# Minibinder variants against a DUF4390 domain-containing protein

Target, a DUF4390 domain-containing protein: MKKFARNMLFTAGFLLFHAFYAHAIENINMEIQKNNSFLTVKAHIIPSQEFIDDFKNGLSKNILILVELYRRWSIIPDEFISGVQIQRILIPDPIKDEFIIKTLEGDKLTEKRFKNWQEALDWALKTEPIKIANINNVDRGKYYIKITVESNIKKLPSVLEHILFFIPTYEKKITKESEYFRLP

Starting binder: MEREFEILNARVRKENGYIILQFLFYDKTDGKLIKPAVKLKRDKKDKNKYYFEYLDEKYYLTEEQLKKILS

Predicted structure:
Amino acid sequence: MKKFARNMLFTAGFLLFHAFYAHAIENINMEIQKNNSFLTVKAHIIPSQEFIDDFKNGLSKNILILVELYRRWSIIPDEFISGVQIQRILIPDPIKDEFIIKTLEGDKLTEKRFKNWQEALDWALKTEPIKIANINNVDRGKYYIKITVESNIKKLPSVLEHILFFIPTYEKKITKESEYFRLP
Amino acid sequence: MEREFEILNARVRKENGYIILQFLFYDKTDGKLIKPAVKLKRDKKDKNKYYFEYLDEKYYLTEEQLKKILS
Repeated sequence: MKKFARNMLFTAGFLLFHAFYAHAIENINMEIQKNNSFLTVKAHIIPSQEFIDDFKNGLSKNILILVELYRRWSIIPDEFISGVQIQRILIPDPIKDEFIIKTLEGDKLTEKRFKNWQEALDWALKTEPIKIANINNVDRGKYYIKITVESNIKKLPSVLEHILFFIPTYEKKITKESEYFRLP
Repeated sequence: MEREFEILNARVRKENGYIILQFLFYDKTDGKLIKPAVKLKRDKKDKNKYYFEYLDEKYYLTEEQLKKILS
């Protein structure tokens, strides 16, 4: 195989693989705001159709949203400044025909119930404004926000269909970075 | 004022020479359950003391907490 033809074939194969595998999360939208006291971030997670179908079909979802502030440096590696995690557990309840969202927030676990899967997801996949930094304690510099969403999906094969091999638990993760901005 | 808190879960990361702690912790002073990600810092005056900072507050780790986190 000539070198040029091999390189084109490899490039085409790479693109085809990219098109075939699905992500639990398609995208992350973020809204960054600064007031006199705090830098805040709102996250809006865009689920894949697979994520939606899993939830509609009775599969529970565990979502970890990690929001981080980094300082960009010219010569040295970027500096982690601070971060916040939000965890939500999304539970279909087929007996009551309801959808339950449990959020670890404040001093206890909170629970919200929905009759409609779309309303449940719309609520669960958006955050309140997250305080990421106190403006008064931030050095003058160049910064960015990095949001990582982890979704733990356990494969639930039929015991009989998958008795021949052990299905590993694996973690699906997507990361999005903001444009650079200056602080304070 | 020194804040009273309990660590319920922790994950440790190393990144660019920093040790990053991803906690689930209960701030007993405010009654809030919080999941921060913070840098582990060493006290400059007492090199046996470690702390982290979260939203203007400094949280000193006990030897027991530190051992539990790093174990």

All structures and outcomes here are computed predictions about the binding interface, not measurements.

## p.Lys35Met

The prediction is that p.Lys35Met greatly strengthens binding. In this binder loop, lysine and methionine both form a backbone hydrogen bond with target Gln85 and lie against Gln85 and Gln87. Methionine also reaches target Ile86 and Leu104, whose nonpolar surfaces probably suit an uncharged side chain better. Although binder Glu15 loses its salt bridge to target Lys146, this variant becomes the working design.

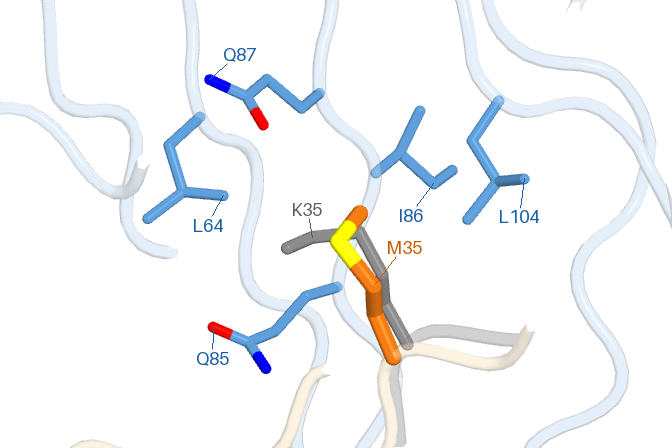
p.Lys35Met, with the old side chain in gray, the new one in orange, and target Leu64, Gln85, Ile86, Gln87 and Leu104 in blue. These views use one predicted model apiece and draw its polar contacts as dashes; a bond that most other predictions lack is treated as absent in the text.

## p.Tyr54Met

With p.Tyr54Met, the modelled binder appears to bind about as tightly. Tyrosine in binder strand 5 rests against target Val84, whereas methionine finds no lasting partner, suggesting that the tyrosine contributes little. The working design keeps Tyr54.

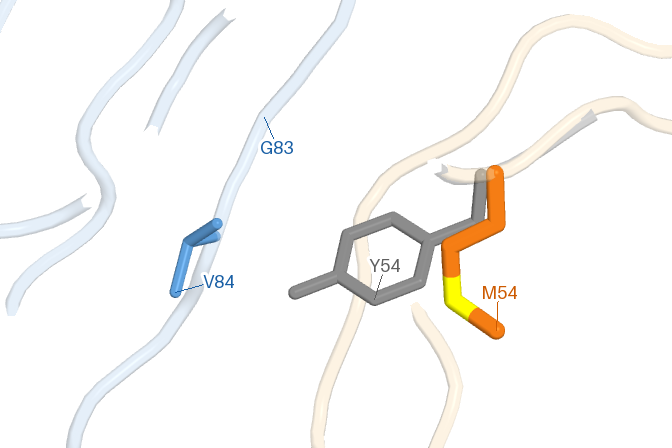
p.Tyr54Met beside target Gly83 and Val84.

## p.Phe23Pro

The predicted effect of p.Phe23Pro is roughly neutral. This position in binder strand 2 gives up a backbone hydrogen bond to target Gln85, and proline only grazes Gln85 and Phe166. That bond seems dispensable, but the change is not kept.

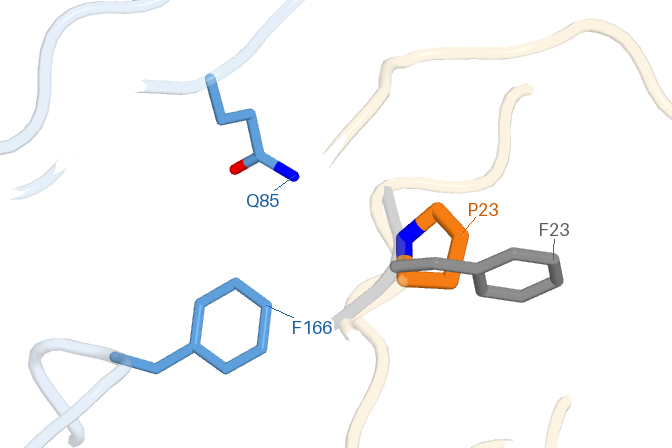
p.Phe23Pro near target Gln85 and Phe166.

## p.Met35Pro

The binder with p.Met35Pro is expected to bind less avidly than the working design. Proline preserves the backbone bond to target Gln85 and the Leu104 contact, but trades Ile86 and Gln87 for Gly106. Its compact ring probably covers this patch less well than methionine's flexible chain, so Met35 stays.

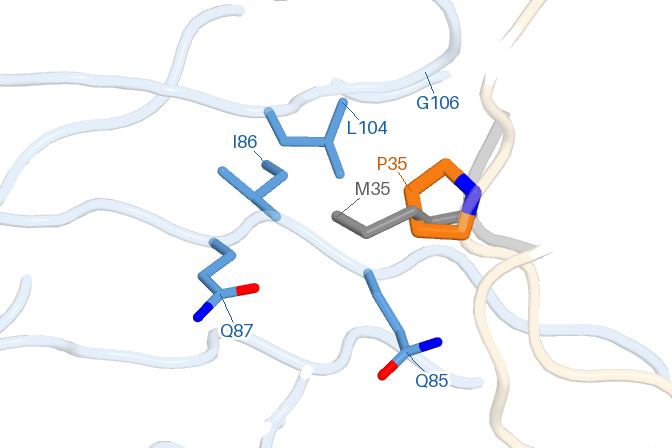
p.Met35Pro with target Gln85, Ile86, Gln87, Leu104 and Gly106.

## p.Ala37Asn

The prediction is that p.Ala37Asn leaves binding essentially unchanged. In binder strand 4, asparagine retains alanine's contacts with target Phe80 and Gly83, reaches Val84 and Gln85, and hydrogen-bonds to Glu68. Other contacts shift, and losses such as that between binder Leu24 and target Phe165 may offset the gains. Ala37 stays.

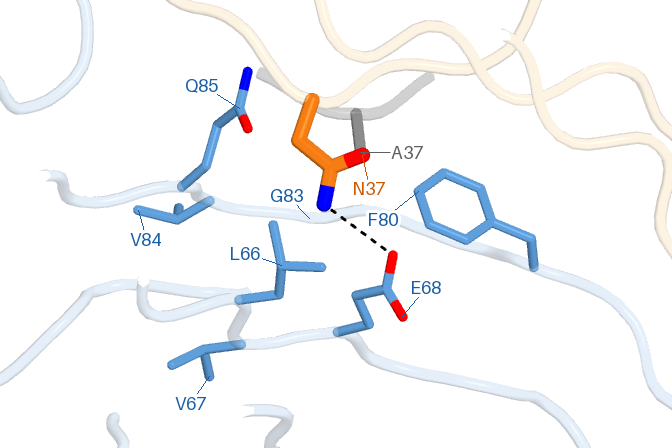
p.Ala37Asn among target residues including Glu68, Phe80, Gly83, Val84 and Gln85.

## p.Leu33Tyr

With p.Leu33Tyr, the modelled binder appears to bind more tightly. Leucine in binder strand 3 touches target Leu104 and Phe165, while tyrosine touches only Leu104, so the contacts do not explain the gain. Tyr33 joins the working design.

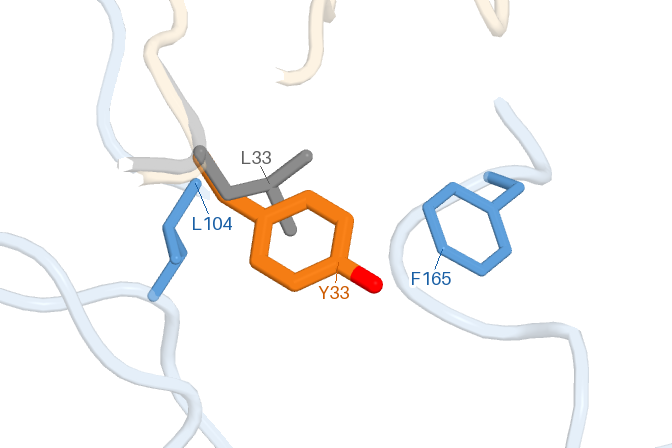
p.Leu33Tyr beside target Leu104 and Phe165.

## p.Tyr33Thr

The computed result for p.Tyr33Thr is a setback. Threonine still meets target Leu104 and adds Gly106, but neighboring binder Lys32 loses contact with target Asp107. A short, branched side chain may cover this surface less well than a ring. Tyr33 is retained.

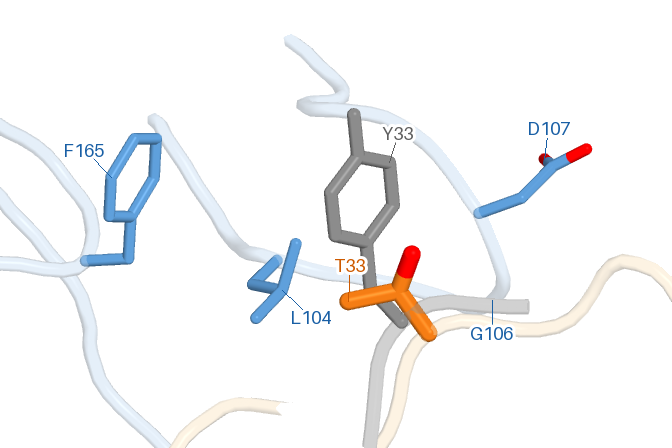
p.Tyr33Thr with target Leu104, Gly106, Asp107 and Phe165.

## p.Phe23Leu and p.Tyr54Phe

The binder with p.Phe23Leu and p.Tyr54Phe is expected to bind more avidly than the working design, in which both original residues now make only marginal contact. Leu23 restores the backbone hydrogen bond to target Gln85, Phe54 settles against target Val84, and binder Lys32 meets target Gly106. Removing the tyrosine hydroxyl may suit the nonpolar valine, but neither change can be credited alone. Both are carried forward.

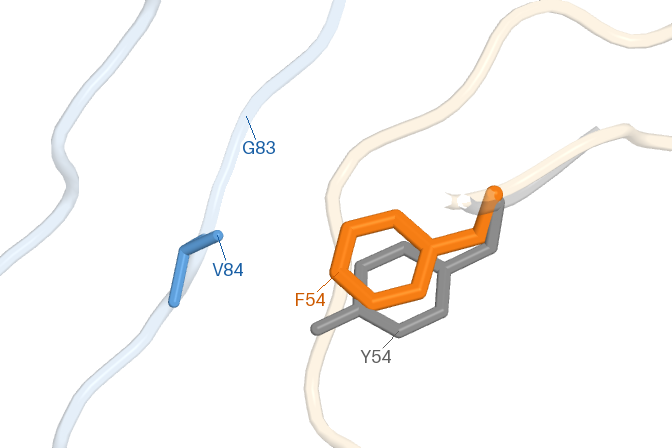
p.Tyr54Phe beside target Gly83 and Val84.

## p.Gly31Asn

The prediction is that p.Gly31Asn makes little difference to binding. Glycine and asparagine in binder strand 3 both merely brush target Asp107, so the added amide apparently has little to engage. Gly31 stays.

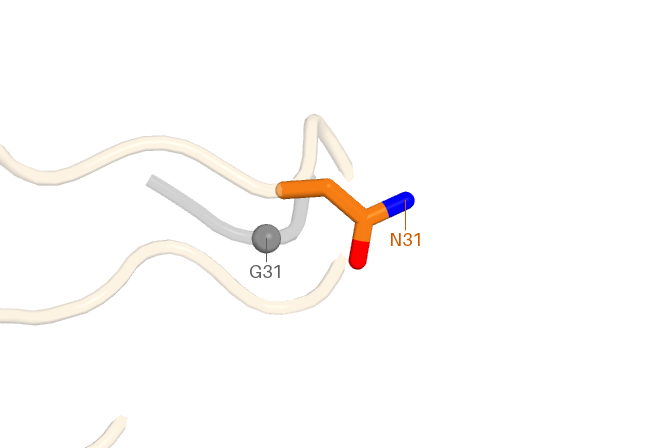
p.Gly31Asn, with no target residue close enough to be drawn.

## p.Tyr33Arg

With p.Tyr33Arg, the modelled binder appears to bind less tightly. In the working design, Tyr33 now lies against target Leu104 and Asp107 and shares a backbone hydrogen bond with Gly106. Arginine forms a salt bridge with target Asp107, but loses Leu104 and the backbone bond and brings its positive charge close to target Lys108. These costs probably outweigh the new ion pair, and Tyr33 stays.

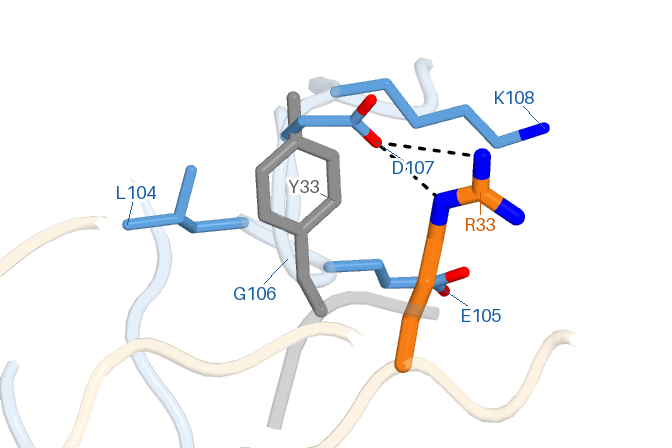
p.Tyr33Arg with target Leu104, Glu105, Gly106, Asp107 and Lys108.

## p.Tyr33Phe

The computed result for p.Tyr33Phe is about neutral. Phenylalanine keeps the contact with target Leu104 and the backbone bond to Gly106, exchanging Asp107 for Leu164. Since leucine, threonine and arginine all fare worse than tyrosine, the aromatic ring seems to matter more than the hydroxyl. The working design keeps Tyr33.

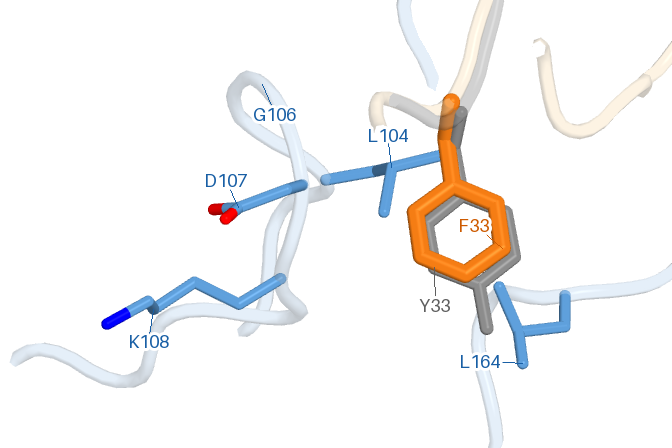
p.Tyr33Phe with target Leu104, Gly106, Asp107, Lys108 and Leu164.

## p.Glu15Ser and p.Gln22Ser

The binder with p.Glu15Ser and p.Gln22Ser is expected to bind less avidly than the working design. Glu15 in binder strand 1 touches and hydrogen-bonds to target Tyr70, and Gln22 in strand 2 does the same with target Gln85. Serine appears too short for either role. Binder Arg13 also loses its bond to target Tyr70, and binder Met35 its contact with target Gln87. The cost cannot be divided between the changes, and neither is kept.

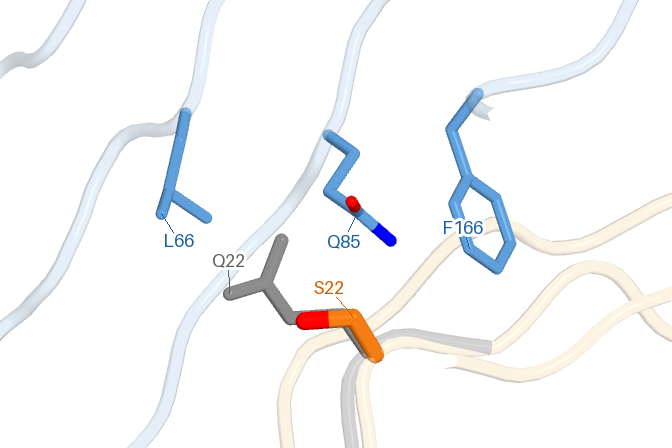
p.Gln22Ser near target Leu66, Gln85 and Phe166.

## p.Val38Leu

The prediction is that p.Val38Leu greatly weakens binding. Valine in binder strand 4 has only glancing contact with target Phe80, yet the leucine variant cannot be placed reliably on the target, leaving no contacts to interpret. Valine favors strand geometry and may support the binder's fold between Ala37 and Lys39, though this is conjecture. Val38 stays.

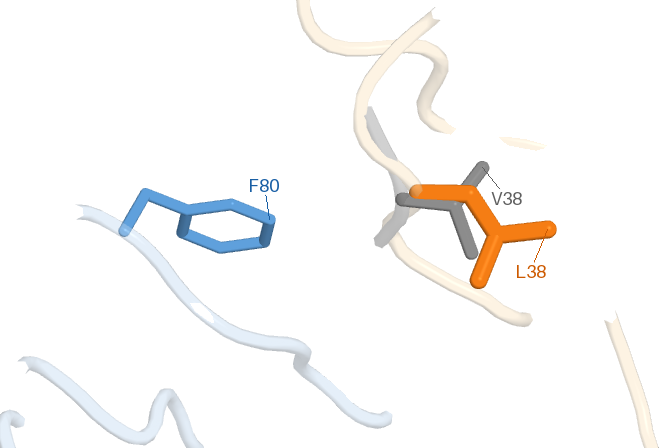
p.Val38Leu laid onto the working design's pose, near target Phe80.

## p.Arg13Gln

With p.Arg13Gln, the modelled binder appears to bind less tightly. Arginine in binder strand 1 forms a salt bridge with target Glu68 and a hydrogen bond to Tyr70. Glutamine holds neither partner, probably because it lacks the charge and reach. Arg13 is retained.

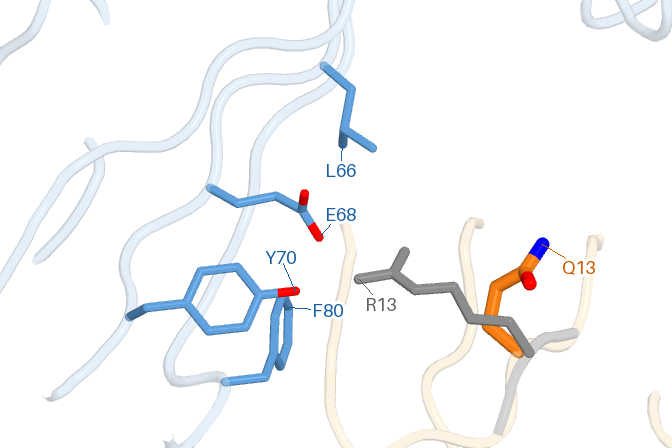
p.Arg13Gln with target Leu66, Glu68, Tyr70 and Phe80.

## p.Met35Thr and p.Ala37Phe

The computed result for p.Met35Thr with p.Ala37Phe is a large setback. The backbone bonds to target Gln85 and Gly83 survive, and Phe37 extends to target Leu66 and Gln85. Thr35 gains a hydrogen bond and touches target Phe165, but gives up methionine's packing against Gln85 and Gln87. Binder Arg11 also loses its salt bridge to target Glu150, and binder Arg13 its bond to target Tyr70. Lost coverage at position 35, extra bulk at 37, or both could be responsible. Neither change is kept.

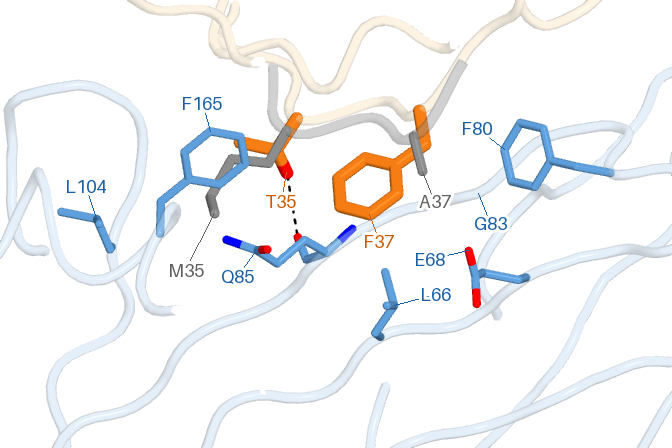
p.Met35Thr and p.Ala37Phe among target residues including Leu66, Phe80, Gly83, Gln85 and Phe165.

## p.Lys39Tyr and p.Phe54Lys

The binder with p.Lys39Tyr and p.Phe54Lys is expected to bind far less avidly than the working design. In binder strand 4, tyrosine still touches target Phe80 but loses lysine's salt bridge to Glu79 and hydrogen bond to the Phe80 backbone. Lys54 only skims target Val84, and binder Tyr33 loses its hold on target Gly106 and Asp107. Removing a paired charge and placing a charge beside a nonpolar patch are both plausible costs, which this variant cannot separate. The working design is unchanged.

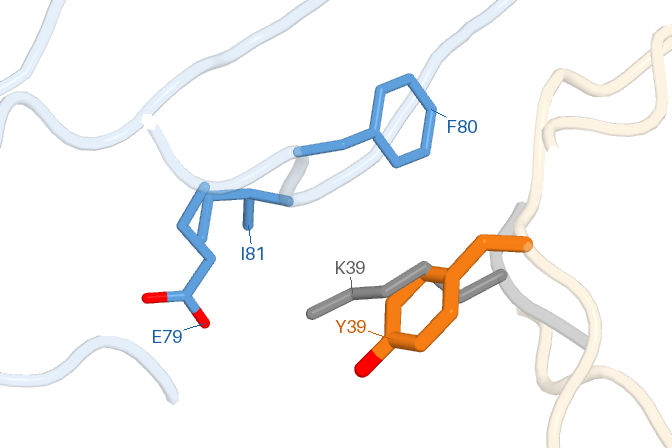
p.Lys39Tyr beside target Glu79, Phe80 and Ile81.

## p.Tyr18Ser

The prediction is that p.Tyr18Ser leaves binding about the same. Tyrosine in binder strand 2 leans on target Glu79, while serine has no stable contact. Binder Tyr33 again loses target Gly106 and Asp107, this time without a clear penalty, which suggests that those contacts are also expendable. Tyr18 stays.

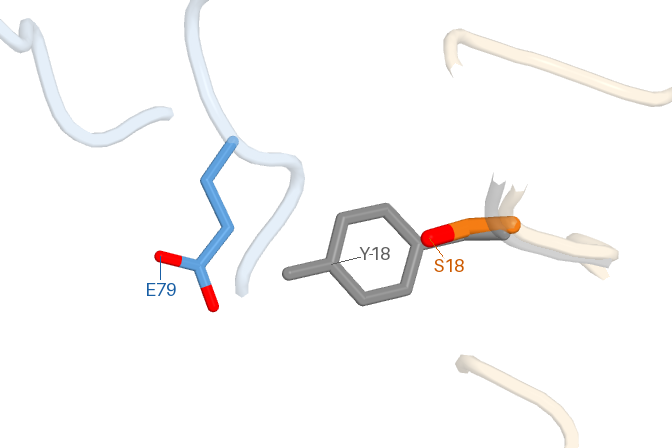
p.Tyr18Ser beside target Glu79.

## p.Gln22Val and p.Ala37Met

With p.Gln22Val and p.Ala37Met, the modelled binder appears to bind less tightly. Val22 touches target Phe166 but cannot replace glutamine's hydrogen bond to Gln85, while Met37 spreads onto target Leu66, Glu68, Val84 and Gln85. Binder Arg11 loses its salt bridge to target Glu150, Arg13 its bond to target Tyr70, and Met35 its contact with target Gln87. The resemblance to the Phe37 variant hints that bulk here disturbs nearby pairings, although neither large residue is tested alone. Neither change is kept.

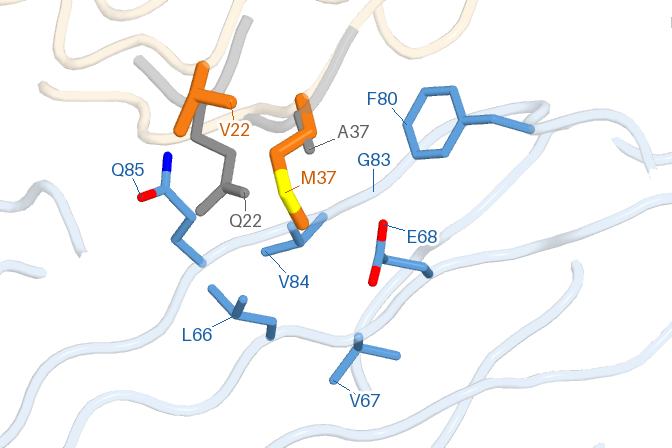
p.Gln22Val and p.Ala37Met among target residues including Leu66, Glu68, Phe80, Val84 and Gln85.

## The design with p.Phe23Leu, p.Leu33Tyr, p.Lys35Met and p.Tyr54Phe

The best design overall carries these four changes. It is predicted to bind far better than the starting binder, and its interface is modelled with confidence.

Final binder: MEREFEILNARVRKENGYIILQLLFYDKTDGKYIMPAVKLKRDKKDKNKYYFEFLDEKYYLTEEQLKKILS

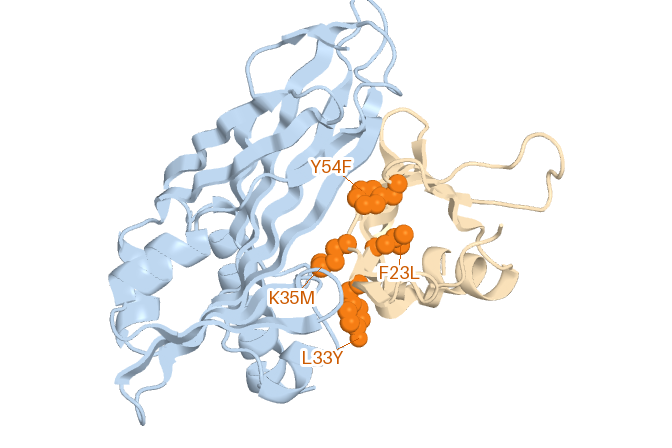
The whole complex, with the target in pale blue, the binder in pale orange, and the side chains that differ from the start as orange spheres.

The predictions favor a binder whose backbone pairs with target Gly83 and Gln85 through positions 37 and 35, with nonpolar side chains alongside. Methionine is preferred to lysine or proline at binder position 35, and an aromatic ring at 33, either tyrosine or phenylalanine, suits target Leu104. Binder Leu23 and Phe54 are favored as a pair, although each position tolerates another uncharged residue.

Around this center, the predictions favor long polar side chains with matching partners. The clearest case is binder Arg13, facing target Glu68 and Tyr70. Evidence from paired changes also supports keeping binder Glu15 for target Tyr70, Gln22 for target Gln85, and Lys39 for target Glu79. Binder positions 18 and 31 appear more forgiving, and 37 accepts alanine or asparagine.

The predictions argue against leucine in place of binder Val38 and against arginine or threonine at 33. Less directly, they disfavor bulky residues at 37 and lysine at 54. Extra contact at one position seems to help little when established interactions elsewhere are lost.